Tutor: The target is the C-terminal domain-containing protein annotated as chromosomal replication initiator DnaA, from the Cyanobacteriota/Melainabacteria group.

Target sequence: MQYSGRWYDADPRVSLAVSCLEKASPLTQRRLARAIIKKAKAMDVNAKDHHIGFFRRWYDESRALSLAMEYFRVSPPLLQRAIAEYLIAKLVNK

Starting minibinder: SPDDFYDSEEKRELAPLVEEMIKQGKTFREIKEAARKKGYSDDEIYAVTFFILAMGDYDLKPDD

The two are predicted to dock like this:
Amino acid sequence: MQYSGRWYDADPRVSLAVSCLEKASPLTQRRLARAIIKKAKAMDVNAKDHHIGFFRRWYDESRALSLAMEYFRVSPPLLQRAIAEYLIAKLVNK
Amino acid sequence: SPDDFYDSEEKRELAPLVEEMIKQGKTFREIKEAARKKGYSDDEIYAVTFFILAMGDYDLKPDD
């Protein structure tokens, strides 16, 4: 499978989750981002709140969303899949 | 479907352990230690714990 250079293109479920999140309202994006951050922090997932300014990505316009995506990106593969499935469950058929 | 994620052996045995420990107020460190003792990998522990917390609307007690 050909990658576009985006970290979430490698796993189809992760890619679907990110696409769904990108299309959600800003309010829904922030709500789900805060939920991801809260759970990931409680589990000592190593992410730095530093993704402000060096890349222009669709999720850089919200600090909560940017941090959540960083947690998502750095997570081990099974956790990435769990986050993806959570997002799909919350965003599809809502 | 979220159910497809949890059809694996990780879900079948680890999920009840993690959920019960969350209900008992255990920290993630304690959950990780108990699950490691039973032979689960950290990848499995993180994935199952996250999904139970997120889908069940639970919170983890913070470490000290």

All structures and binding changes here come from computational prediction, not measurement.

Student: True or false: A47K-style substitutions aside from the start, the first trial, A47→K + F50→L, changes predicted binding very little.

Tutor: False; it deteriorates sharply. In the starting design, binder A47 touches target L78, while F50 nestles among target K39, M43, L79, A82, I83 and Y86, all in helices. The variant has no reliable placement, so I cannot separate the two mutations.

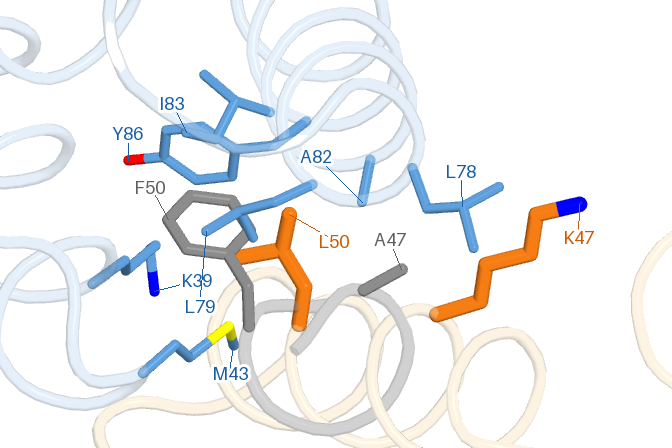
A47→K + F50→L near target M43, L78 and Y86, with old side chains gray, new ones orange and target residues blue. Only one of the repeated predictions is pictured each time, with dashes for its possible hydrogen bonds; the text goes by what most predictions agree on, which may be fewer bonds.

Student: Does D43→I + Y46→M help or hurt?

Tutor: Neither, in the prediction. Both sit in the binder's third helix. Isoleucine keeps the aspartate's contacts with target P76 and L78, while methionine trades target M43 and L79 for V45. The starting design remains the incumbent.

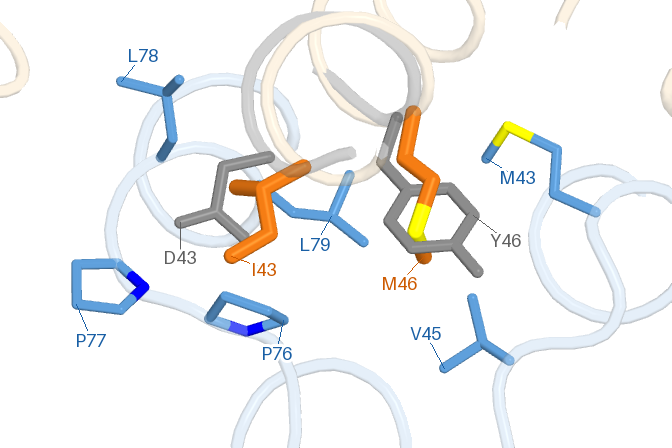
D43→I + Y46→M with target M43, V45, P76, L78 and L79.

Student: Does E33→A leave binding intact?

Tutor: Yes, predicted binding is essentially untouched. This position in the binder's second helix has no lasting target contact with either side chain, which probably explains it. The incumbent stays.

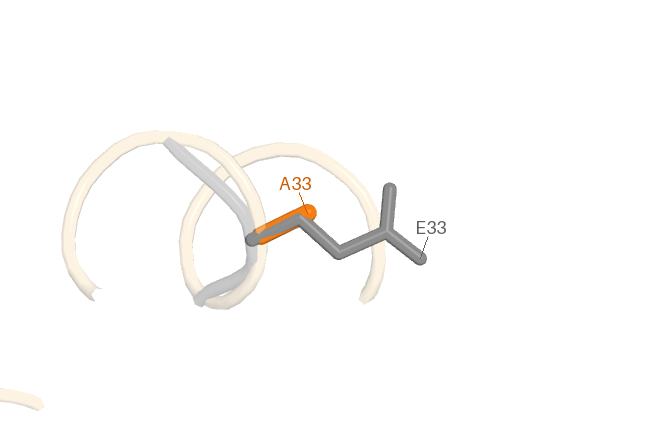
E33→A, with no target residue near enough to draw.

Student: Is F5→M + M55→L tolerated without loss of affinity?

Tutor: No, predicted affinity drops. In the binder's opening loop, methionine rests against target L78, which F5 only grazed. Leucine at 55 still meets target Y86. These contacts don't explain the loss.

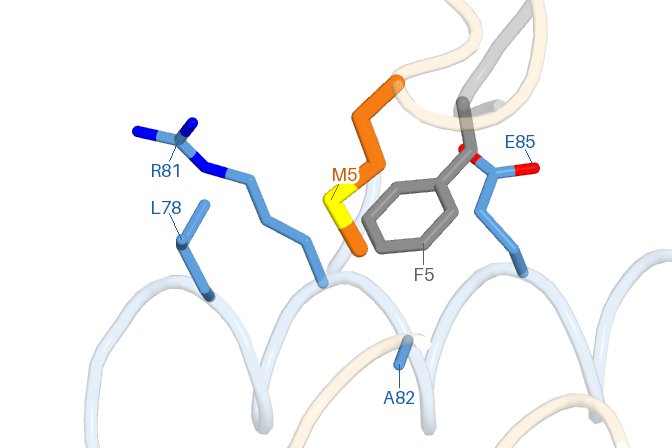
F5→M with target L78, R81, A82 and E85.

Student: True or false: compared with the incumbent, A47→M + F50→M changes binding very little.

Tutor: False; modelled binding deteriorates badly, and no dependable pose emerges. Flexible methionine may be a poor substitute for the ring in the target's hydrophobic patch, though the mutation facing target L78 could also contribute.

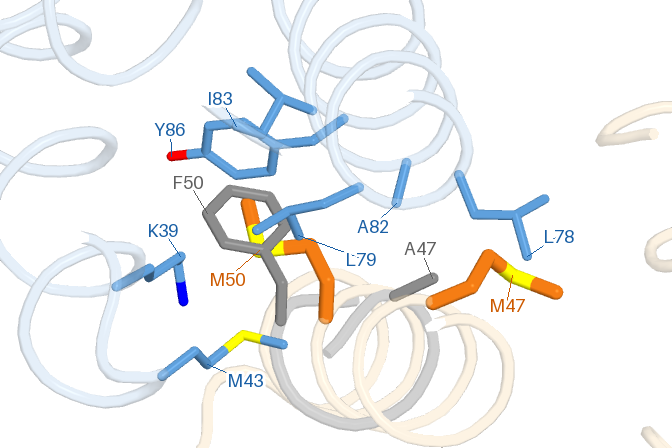
A47→M + F50→M with target M43, L78, L79 and Y86.

Student: Does F28→M + D43→N help or hurt?

Tutor: It hurts, by the prediction. Position 28, in the binder's second helix, still touches target M43. Asparagine keeps target L78 but loses P76. Either the missing ring or that lost contact could be responsible.

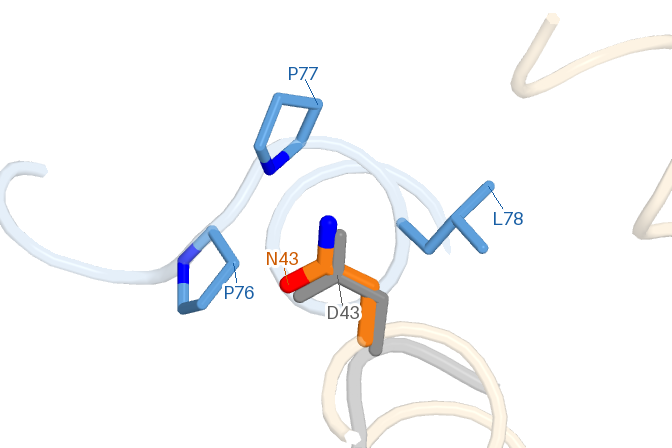
D43→N with target P76, P77 and L78.

Student: Does E44→Y + F50→I leave binding intact?

Tutor: No, it severely impairs predicted binding, leaving no trustworthy pose. Binder E44 only brushed target L78, so I suspect the loss of F50 more, but this pair cannot establish that.

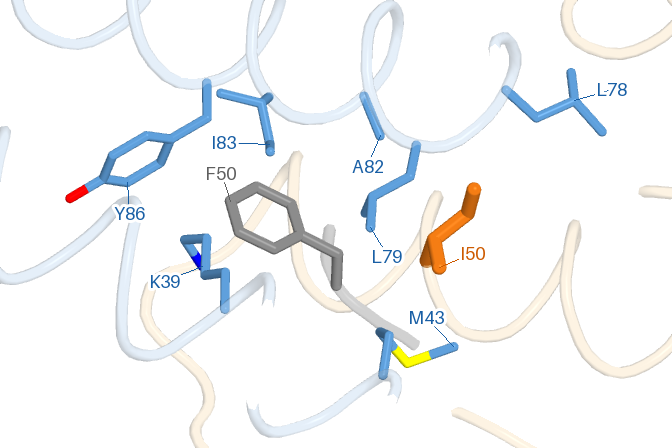
F50→I with target K39, M43, L79, I83 and Y86.

Student: Is F50→L alone tolerated without loss of affinity?

Tutor: No, computed affinity falls. Leucine keeps target M43, L79, A82 and I83 but misses K39 and Y86. Binder D43 also loses target L78, and binder Y46 loses L79. Hydrophobicity alone seems insufficient without the ring's reach. The drop is smaller than in the first trial, suggesting A47→K added harm there.

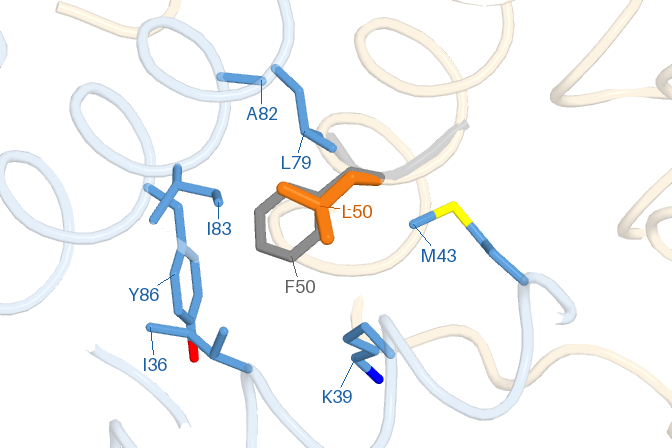
F50→L with target K39, M43, L79, A82, I83 and Y86.

Student: True or false: F5→V + D59→Q changes binding very little.

Tutor: False; predicted binding deteriorates. Binder D59, in the closing loop, forms a salt bridge with target K38, which neutral glutamine merely skims. Valine also gives up F5's faint touch on target L78. The lost charge pair is a plausible cause, but isn't isolated.

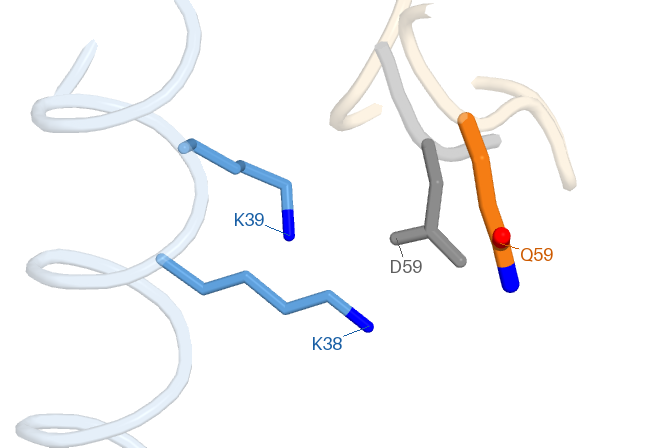
D59→Q with target K38 and K39.

Student: Does A47→Y + M55→F help or hurt?

Tutor: Neither, in the model. Tyrosine extends beyond target L78 to R81, A82 and E85, hydrogen bonding to E85. Phenylalanine adds target A89 to Y86. There seems to be room for both rings, yet extra contacts bring no clear gain, and the starting design is still the incumbent.

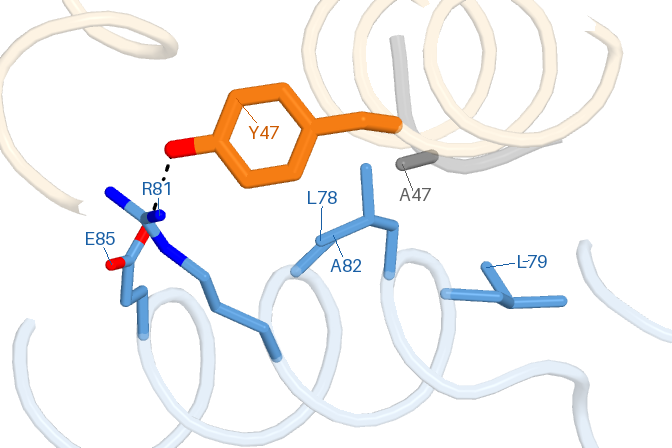
A47→Y with target L78, R81, A82 and E85.

Student: Does F50→E leave binding intact?

Tutor: No, it greatly impairs predicted binding, and no convincing pose remains. A carboxylate is costly to bury among target M43, L79 and I83, which probably explains why it fares worse than leucine.

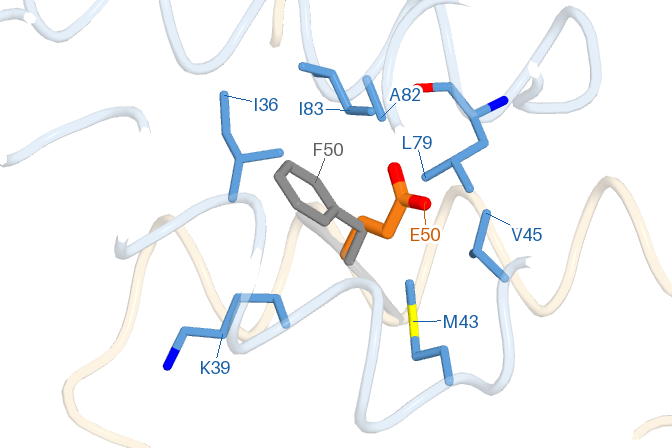
F50→E, with the variant laid onto the earlier design's pose, beside target K39, M43, L79 and I83.

Student: Is M21→L + Y46→R tolerated without loss of affinity?

Tutor: Yes, and predicted affinity even improves, making this the incumbent. Arginine keeps the tyrosine's contacts with target M43 and L79 and adds a hydrogen bond to the M43 backbone. Its long stem and polar tip seem suited to the patch's edge. Binder K32 gains a salt bridge with target D44, while binder D43 loses L78. Position 21, in the first helix, makes no stable target contact, so arginine is the likelier contributor, though untested alone.

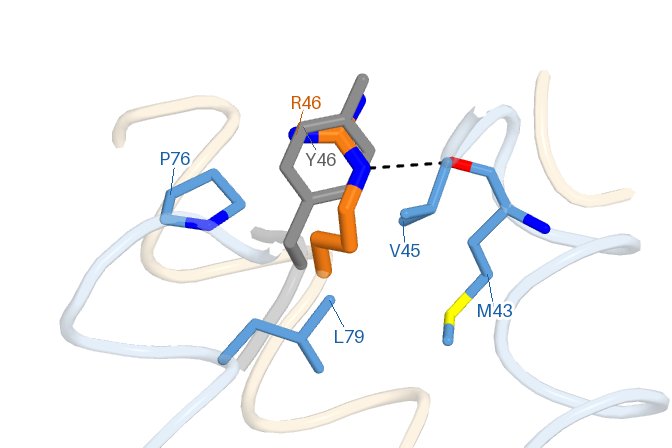
Y46→R with target M43, V45, P76 and L79.

Student: True or false: against this incumbent, A54→Q changes binding very little.

Tutor: True, as predicted. Glutamine lies against target Y86, as alanine did. Binder P2 and Y6 gain contacts around target L78, while binder F50 loses I36 and M55 loses Y86 and A89. These shifts may cancel, and we keep alanine.

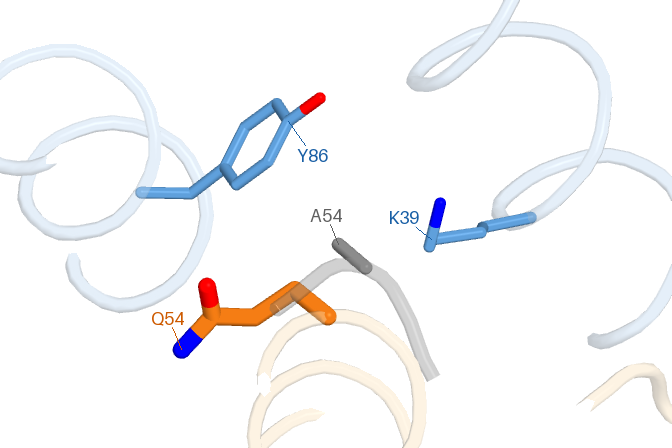
A54→Q with target K39 and Y86.

Student: Does D4→R help or hurt?

Tutor: It helps predicted binding and joins the incumbent. The aspartate, in the opening loop, had no consistent target contact. Arginine lies against target R13, and binder F5 gains target E85. Two nearby positive charges are no obvious advantage, so the benefit may come from added packing or from removing an acid near E85.

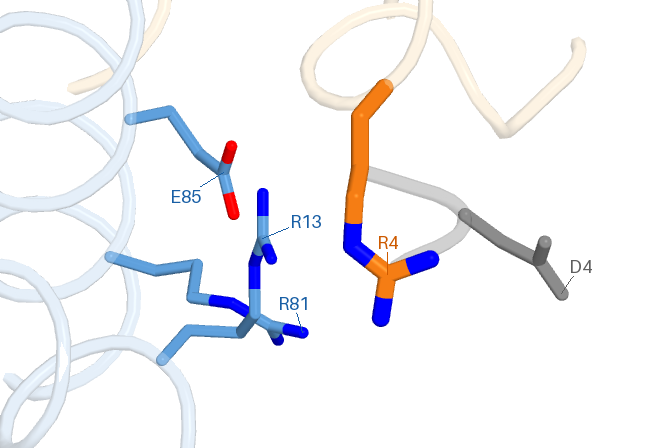
D4→R, with the old binder laid onto the new pose, beside target R13, R81 and E85.

Student: Does R4→F leave binding intact?

Tutor: Yes, modelled binding is about the same. Phenylalanine leaves target R13 for R81, A82 and E85, while binder F5 loses E85. Positive charge therefore seems unnecessary, and a large, nonacidic side chain may suffice. The incumbent keeps arginine.

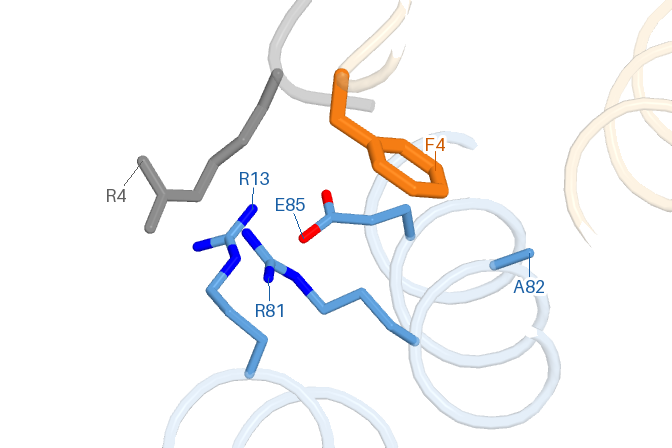
R4→F with target R13, R81, A82 and E85.

Student: Is D43→E + T49→G tolerated without loss of affinity?

Tutor: Yes, computed affinity even improves, and both are carried forward. The incumbent's aspartate only grazed target P76 and L78. The longer glutamate settles against both and hydrogen bonds to the L78 backbone, near the start of a helix, where acids are often favorable. Glycine nearly gives up threonine's contact with target M43. Binder K11 and E44 gain target L78 and F5 gains R81, although the K32 salt bridge and R46's contact with L79 disappear. Glutamate's reach is an appealing explanation, but neither mutation is isolated.

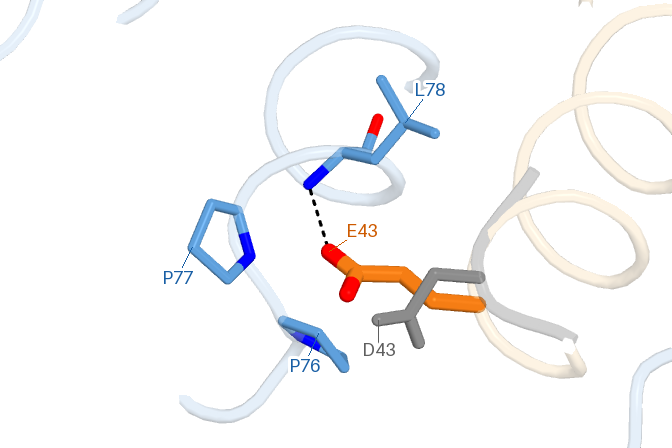
D43→E with target P76, P77 and L78.

Student: True or false: F28→M + L53→E changes binding very little.

Tutor: False; predicted binding deteriorates steeply. Methionine keeps target M43 but loses D44. Glutamate forms a salt bridge with target K39 but abandons leucine's contact with M43. Binder K32 regains its salt bridge to target D44, yet binder R46 and D57 lose theirs to D44 and K39. Thinner hydrophobic cover around M43 may outweigh the new charge pairs.

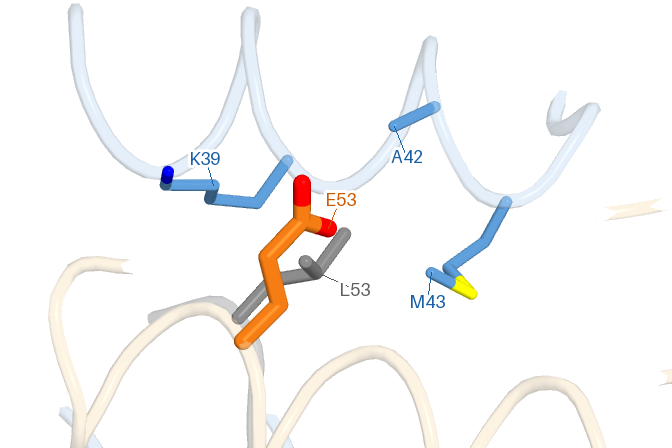
L53→E with target K39, A42 and M43.

Student: Which design is best overall?

Tutor: The one carrying D4→R + M21→L + D43→E + Y46→R + T49→G. It is predicted to bind far better than the start, with a confidently modelled interface.

Final sequence: SPDRFYDSEEKRELAPLVEELIKQGKTFREIKEAARKKGYSDEEIRAVGFFILAMGDYDLKPDD

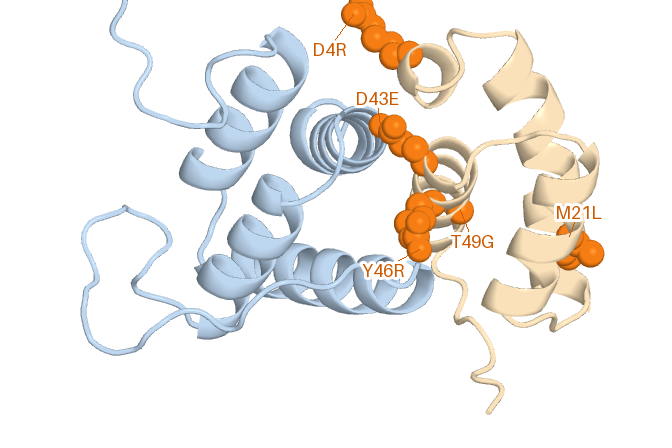
The final complex, with the target pale blue, the binder pale orange and side chains that differ from the start as orange spheres.

Student: So what does this target want from a binder?

Tutor: The predictions favor phenylalanine at binder position 50, spanning the target's hydrophobic patch from I36 and K39 to L79, I83 and Y86. Around it, they favor keeping binder F28 and L53 against target M43, and F51 and M55 against Y86.

At the edges, they favor long polar side chains that reach the target's backbone: binder E43 to L78, and binder R46 to M43, with a salt bridge to D44. Binder acids D57 and D59 complement target K38 and K39, and position 4 does better with arginine or phenylalanine than aspartate.

They disfavor shrinking or charging position 50 and, less certainly, replacing F28, neutralizing D59 or putting an acid at 53. Extra contacts or a new salt bridge alone do not guarantee better predicted binding.